Student: Which surface is this nanobody meant to cover?

Tutor: A patch on the phosphocarrier protein HPr from Clostridia, made mostly of helices, with adjoining loops and a little strand. Every structure and binding effect we discuss comes from computation, not from measurement.

Student: Here is the target sequence: MTETINVANIDKVHKNPIAELVQTACQFESHIDISSEGKNINAKSLMGIMAFGLRDGMSVTISAEGNDADKAVETIKKFLIGE

And the starting nanobody: QVQLVESGGGLVQPGGSLRLSCAASRSISDLNLVGWYRQAPGKERESVASHLLLGPIFYADSVKGRFTISRDNAKNTVYLQMNSLKPEDTAVYYCTTISMDGSTRSWGQGTQVTVSS

Here is the predicted structure of the unmutated complex.
């Protein structure tokens, strides 16, 4: 399951977006990758997300593989677009 | 890869306290996340508390202020202190870890907590 989105309102709607994204990703069984600007990282890696450099307007591709992959991608997408 | 064994569950009256322990088979100081989940009969497993390495601690809203996660890296043990227990806290409690790179999750076998008057 794969989707590409533009990051929006990441600091406006999330108090600690890096930690919250990792915590959210860790809820899912599926393997979750996010990629942008030549970087590809495991969404469950705190160090990877810290180095990723999330910011509004950034085009990010979310991919997941596993039993809950569809739910995982939808949830991470909503997080990153500020919903 | 990491074997986890929970202990400390049991039967307790409402308002009581329990302390759960989770012994790990290898060092927990290198883990990206340690945490506790619970599953009541007929419900989905839900996150109770998690502690990110170098990051903040997260609690479910239903337990915030009552439960405290901690860890003792020297003993490779994760704890969950549960205070002011309510019947709705009745569940099997699972210890969980995620490896540093986020690629491997481990679960314990679970320990039953029952809160009943």
């Amino acid at each position: 399951m794969t989707e590409t989105i533009n990051v929006a309102n990441i600091d406006k709607v999330h108090k600690n977006p890096i930690a919250e994204l990792v915590q959210t990703a860790c809820q899912f069984e599926s393997h979750i990758d996010i990629s942008s600007e030549g970087k590809n990282i495991n969404a469950k890696s705190l160090m990877g997300i810290m180095a990723f450099g999330l910011r509004d307007g950034m085009s990010v591709t979310i991919s997941a593989e596993g039993n809950d992959a569809d739910k995982a991608v939808e949830t991470i997408k909503k997080f990153l677009i500020g919903e | 890869q990491v074997q986890l064994v929970e202990s400390g569950g049991g039967l307790v009256q409402p308002g009581g306290s329990l302390r759960l322990s989770c012994a790990a088979s290898r060092s927990i100081s290198d883990l990206n996340l340690v945490g506790w989940y619970r599953q009541a009969p007929g419900k989905e497993r839900e996150s109770v508390a998690s502690h990110l390495l170098l990051g903040p601690i997260f609690y479910a809203d239903s337990v915030k202020g009552r439960f405290t996660i901690s860890r003792d890296n020297a003993k490779n043990t994760v704890y969950l202190q549960m205070n002011s227990l309510k019947p709705e806290d009745t569940a099997v409690y699972y210890c969980t870890t995620i490896s540093m790179d986020g690629s491997t999750r481990s679960w314990g076998q679970g320990t039953q907590v029952t809160v009943s008057s």

How do I follow the mutants?

Tutor: Compare each with the template, the best design so far. Numbering runs sequentially along each chain, not by an antibody scheme, and all mutations are in the binder. The first template is the starting nanobody, which the model cannot place reliably on HPr.

Student: What does N32→L do, in CDR1?

Tutor: It is predicted to impair binding. A hydrophobic side chain replaces a polar amide, but neither version has a dependable pose, so no contact explains the decline.

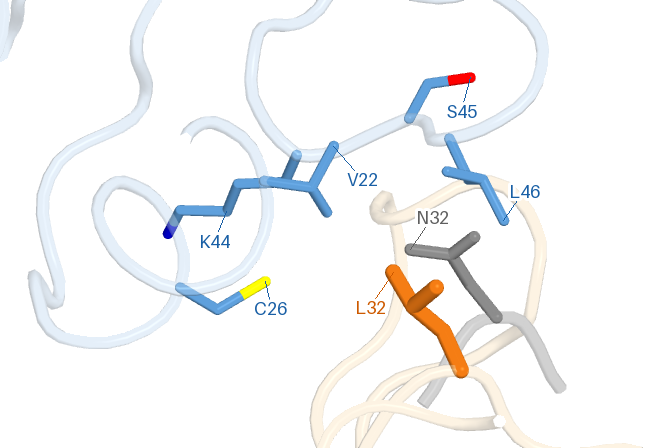
N32→L, with the old side chain in gray, the new one in orange, and target V22, C26, K44, S45 and L46 in blue. The close-ups each come from a single predicted structure, whose polar contacts are dashed; a bond that most other predictions lack is treated as absent in the text.

Student: And D101→T, in CDR3?

Tutor: Predicted binding is about the same. Removing the negative charge leaves the placement uncertain, and the template stays.

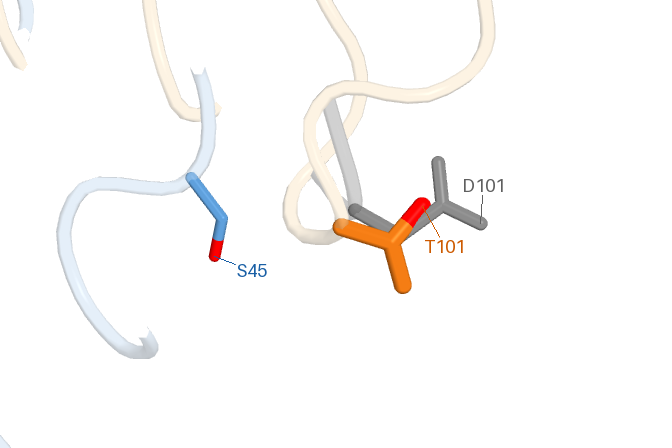
D101→T, shown with target S45.

Student: What about G55→V, in CDR2?

Tutor: That is predicted to be harmless, though no help. Valine restricts the backbone more than glycine, yet no clear binding mode emerges.

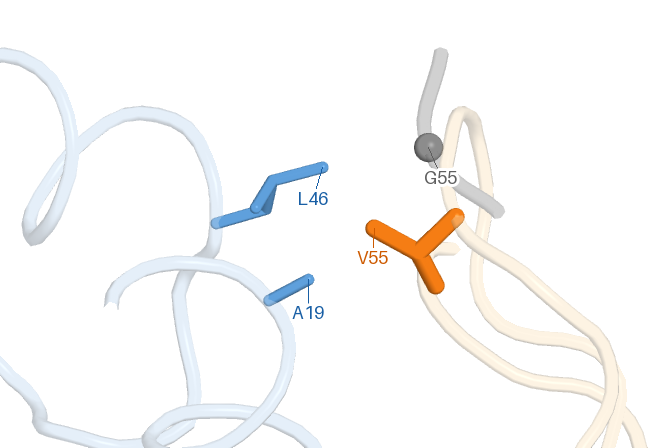
G55→V, with target A19 and L46.

Student: Suppose position 32 takes a charge, with N32→K?

Tutor: The mutant is less likely to bind, by the model. Lysine, like leucine, fares worse than asparagine here, again without a trustworthy pose to show why.

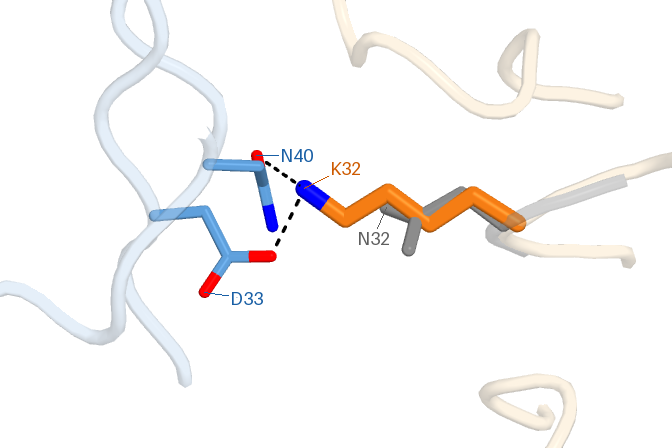
N32→K, with the old binder laid onto the new pose and target D33 and N40 drawn.

Student: How does I98→W + R105→Q fare, in CDR3?

Tutor: The pair is predicted to be harmful. It adds a bulky ring and removes a positive charge, but the docking stays unresolved and neither mutation can be singled out.

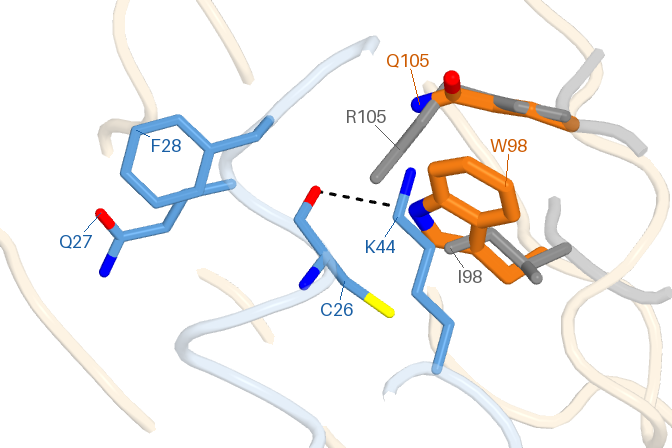
I98→W + R105→Q, with target C26, Q27, F28 and K44.

Student: And D101→L + S103→W, in the same loop?

Tutor: This mutant is predicted to bind more weakly. Two polar side chains become larger and hydrophobic, and the added greasy surface finds no definite place on the target.

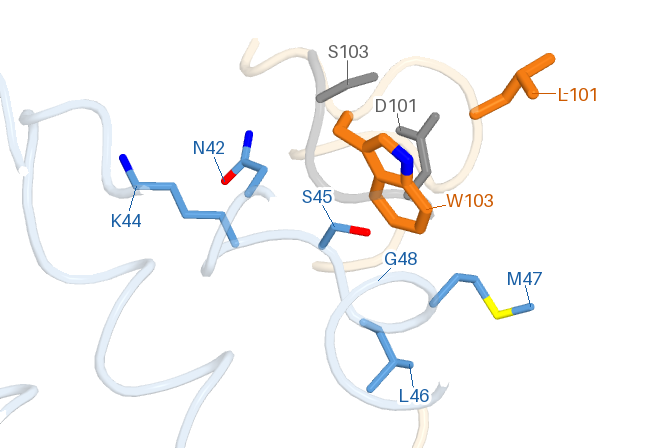
D101→L + S103→W, with the old binder laid onto the new pose and target N42 and K44 through G48 drawn.

Student: What happens with F58→W, in CDR2?

Tutor: The model finds it about as likely to bind as the template. One aromatic ring replaces another, and the orientation remains in doubt.

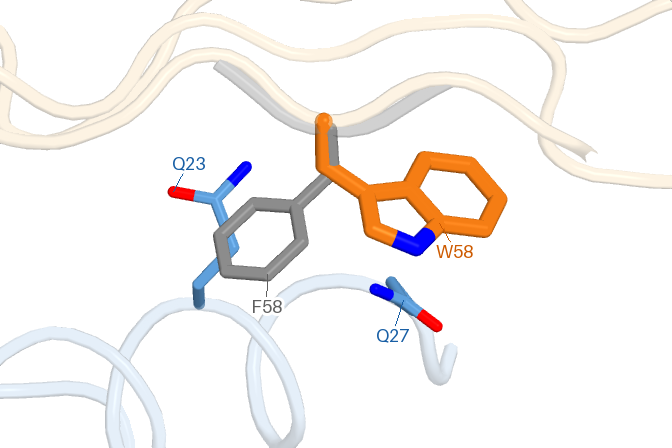
F58→W, with the old binder laid onto the new pose and target Q23 and Q27 drawn.

Student: And P56→G, nearby?

Tutor: It is predicted to be neutral. Glycine frees a backbone that proline constrains, but the nanobody still has no settled position. The starting sequence remains the template.

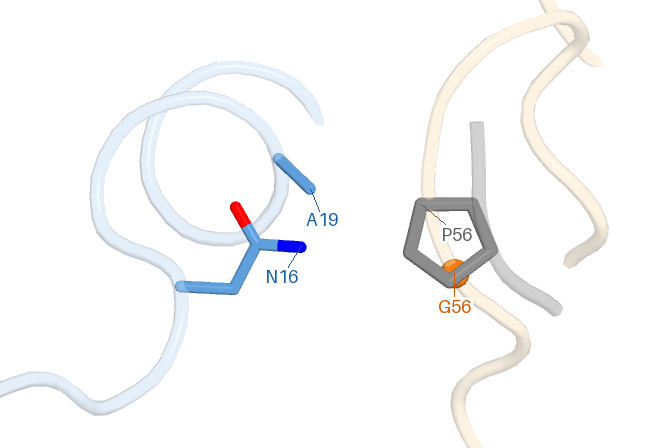
P56→G, with target N16 and A19.

Student: What about N32→S + I57→L, across CDR1 and CDR2?

Tutor: Together they are predicted to improve binding greatly, and this mutant becomes the template. There is now a well-defined pose, in which binder S32 hydrogen-bonds to the backbone of target K44 and L46, while binder L57 makes no lasting contact with HPr. A small hydroxyl plausibly fits against that backbone where asparagine, leucine and lysine are too large. Still, the mutations arrive together, and L57 could contribute by shaping CDR2.

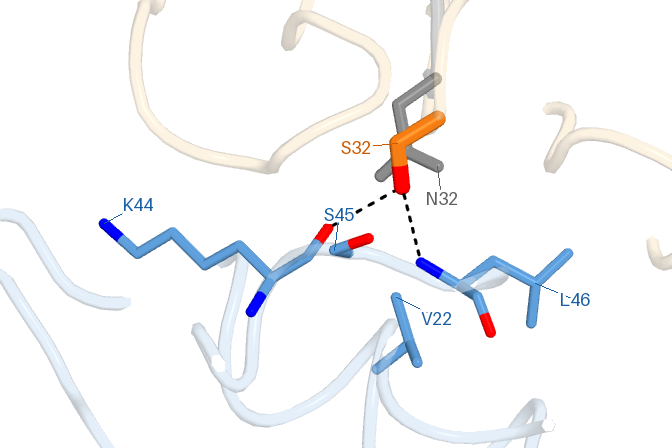
N32→S, with target V22, K44, S45 and L46.

Student: From there, what does F58→L + G102→H do?

Tutor: It makes binding far less likely, by the model. In the template, binder F58 rests against target A19, E20 and Q23, and the backbone of binder G102, in CDR3, hydrogen-bonds to target N42. The mutant has no reliable pose. Leucine may cover the helix less well, or histidine may crowd a close backbone approach, but the pair cannot tell us which.

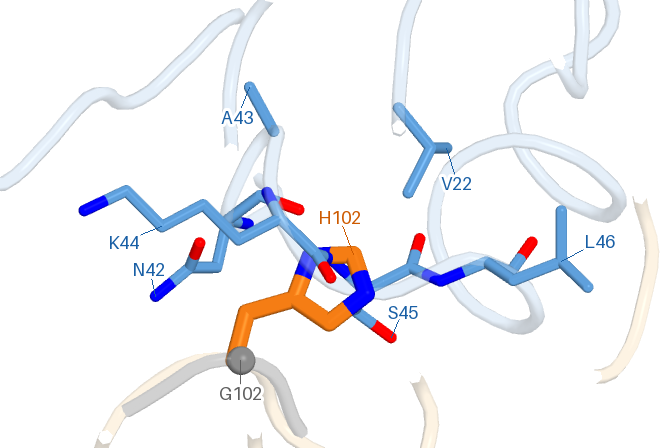
G102→H, with the mutant laid onto the earlier design's pose and target V22 and N42 through L46 drawn.

Student: And F58→N alone?

Tutor: Much weaker binding is predicted. The ring that lies across target A19, E20 and Q23 gives way to a small amide, and the model can no longer place the binder. This suggests that the pose needs a broad nonpolar face there. Tryptophan's neutral result comes from a template without a defined pose, so it says little about this contact.

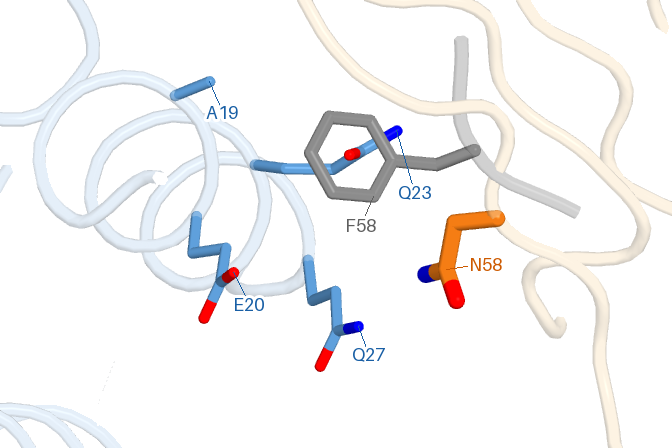
F58→N, with target A19, E20, Q23 and Q27.

Student: What of R105→P, in CDR3?

Tutor: It is predicted to be very harmful. Binder R105 hydrogen-bonds to the backbone of target C26, and with proline the whole placement becomes uncertain. Proline cannot donate a hydrogen bond and may also distort the loop, so either effect could be responsible.

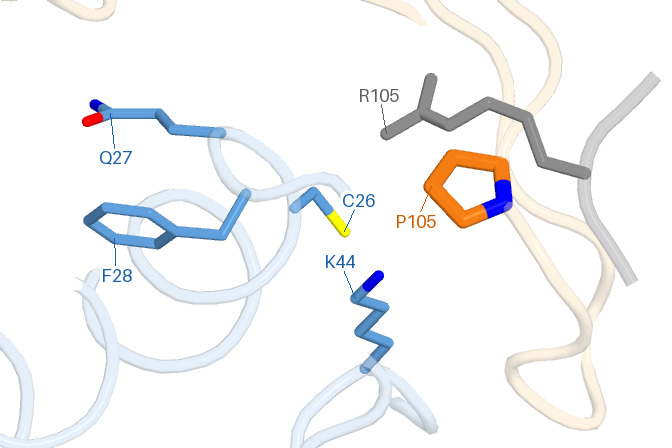
R105→P, with target C26, Q27, F28 and K44.

Student: How about L33→A, in CDR1?

Tutor: This mutant is predicted to bind more tightly, and it is the new template. Binder L33 leans on target C26, whereas alanine has no consistent contact, and binder I98 loses its packing against C26 too. Lost contacts do not explain a gain. Perhaps the smaller side chain lets the neighbouring S32 settle more comfortably, but that is conjecture.

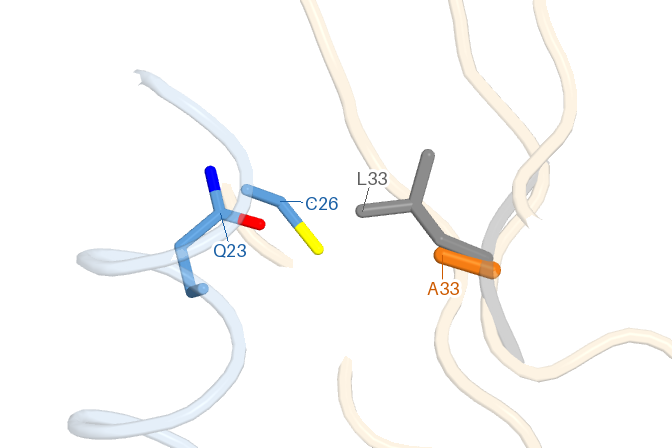
L33→A, with target Q23 and C26.

Student: What does S32→R + L53→I do?

Tutor: The pair is predicted to impair binding severely. In the template, binder S32 bonds to the backbone of target K44 and L46, while binder L53, in CDR2, nestles against target L46 and M47. The mutant has no convincing pose. An oversized arginine would fit the results for leucine and lysine at position 32, but isoleucine's different shape may share the blame.

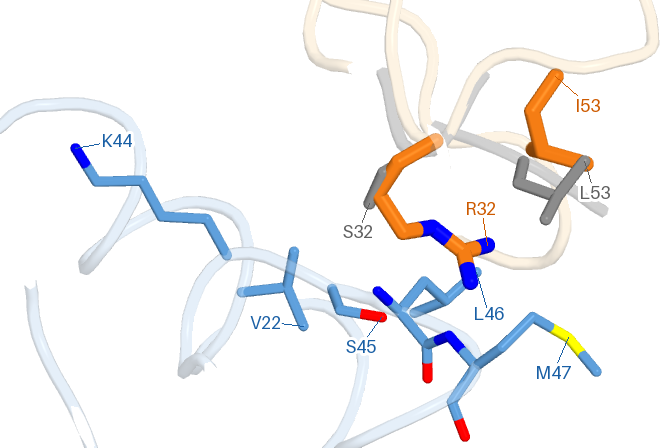
S32→R + L53→I, with the mutant laid onto the earlier design's pose and target V22 and K44 through M47 drawn.

Student: And L54→I, in CDR2?

Tutor: The mutant is predicted to bind far more weakly. Binder L54 sits against target L46 and M50, but isoleucine only grazes L46. Binder L53 also loses its hold on target L46 and M47, although binder L52 picks up contact with L46. Isoleucine is as large and hydrophobic as leucine but branches closer to the backbone, which probably shifts how this whole run of side chains meets the target.

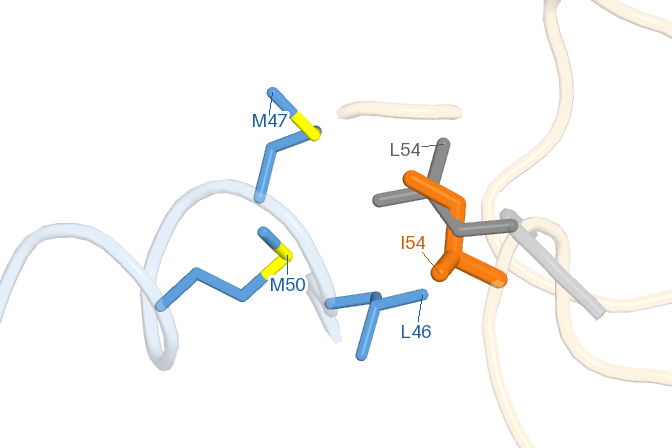
L54→I, with target L46, M47 and M50.

Student: What happens with P56→A?

Tutor: It is predicted to be helpful and is carried into the template. Binder P56 packs against target A19, while alanine just brushes target N16 and A19, so the contacts offer no clear reason. Alanine may let the loop relax without being as floppy as glycine, although glycine's neutral result belongs to a different template.

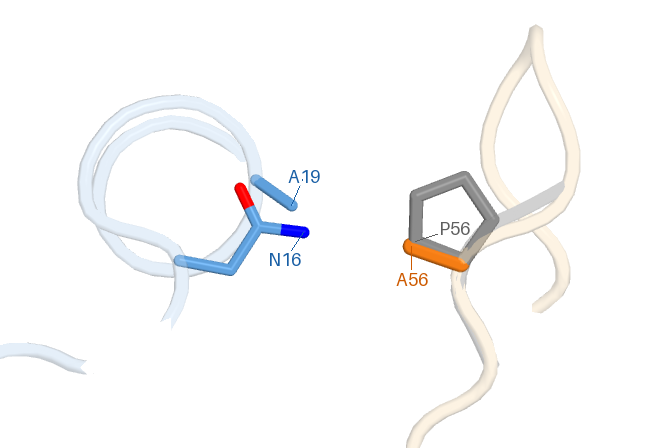
P56→A, with target N16 and A19.

Student: And L53→M?

Tutor: Predicted binding is essentially unchanged, so the template keeps leucine. Of leucine's partners, target L46 and M47, methionine retains only M47, while binder L52 gains contact with L46. That trade may even things out.

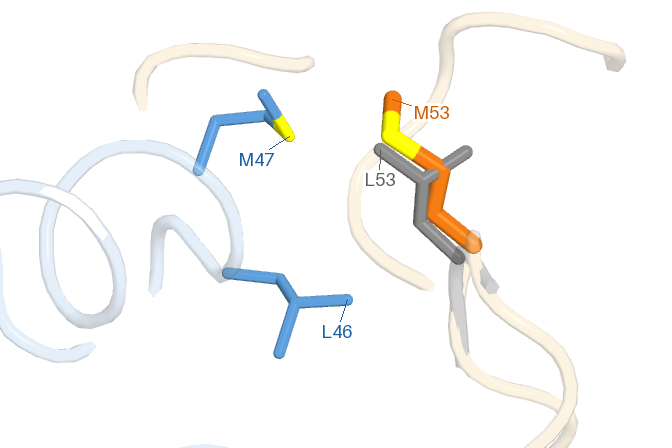
L53→M, with target L46 and M47.

Student: What about a ring there, L53→Y?

Tutor: By the model, that mutant is less likely to bind, and the template stands. Tyrosine meets target L46 and M47 as leucine does, and binder M100 gains contact with M47, so the contacts do not account for the decline. The site may prefer an aliphatic chain to a rigid ring with a polar tip.

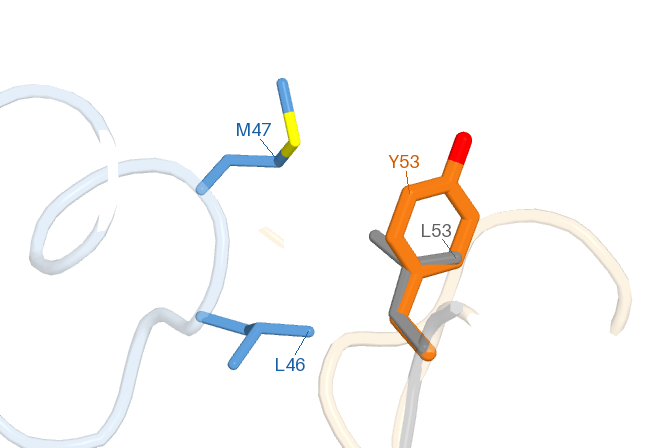
L53→Y, with target L46 and M47.

Student: Which design comes out best overall?

Tutor: The one carrying N32→S + L33→A + P56→A + I57→L. It has a confidently modelled interface and is predicted to bind far more tightly than the starting nanobody.

Its sequence is: QVQLVESGGGLVQPGGSLRLSCAASRSISDLSAVGWYRQAPGKERESVASHLLLGALFYADSVKGRFTISRDNAKNTVYLQMNSLKPEDTAVYYCTTISMDGSTRSWGQGTQVTVSS

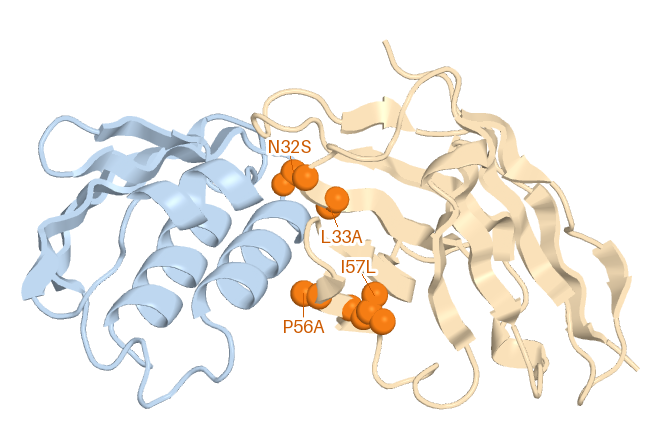
The whole final complex, with the target in pale blue, the binder in pale orange and the side chains that differ from the start as orange spheres.

Student: So what does this target want from a binder?

Tutor: The predictions favor hydrophobic packing from CDR2, supported by hydrogen bonds, many involving backbone atoms. Binder L52 covers target A19 and V22, binder L53 and L54 cover target L46, M47 and M50 between them, and binder F58 lies over target A19, E20 and Q23. Binder I98 is back against target C26 in the final model.

Among the hydrogen bonds, binder S32 reaches the backbone of target K44 and L46, and binder R105 and framework Y37 reach the backbone of target C26. Binder Y37 also bonds to target Q27, and binder S50 to target Q23. The backbones of binder M100 and G102 bond to target S45 and N42, respectively.

For side chains, the predictions favor leucine at binder position 54, leucine or methionine at 53, an aromatic ring at 58, arginine over proline at 105, and alanine at 33 and 56. They also point to serine at 32 and glycine at 102, though the case for each rests on paired mutations. They argue against large side chains at 32, tyrosine at 53, isoleucine at 54 and a small polar residue at 58. On this surface, a side chain's shape appears to matter more than added hydrophobic bulk.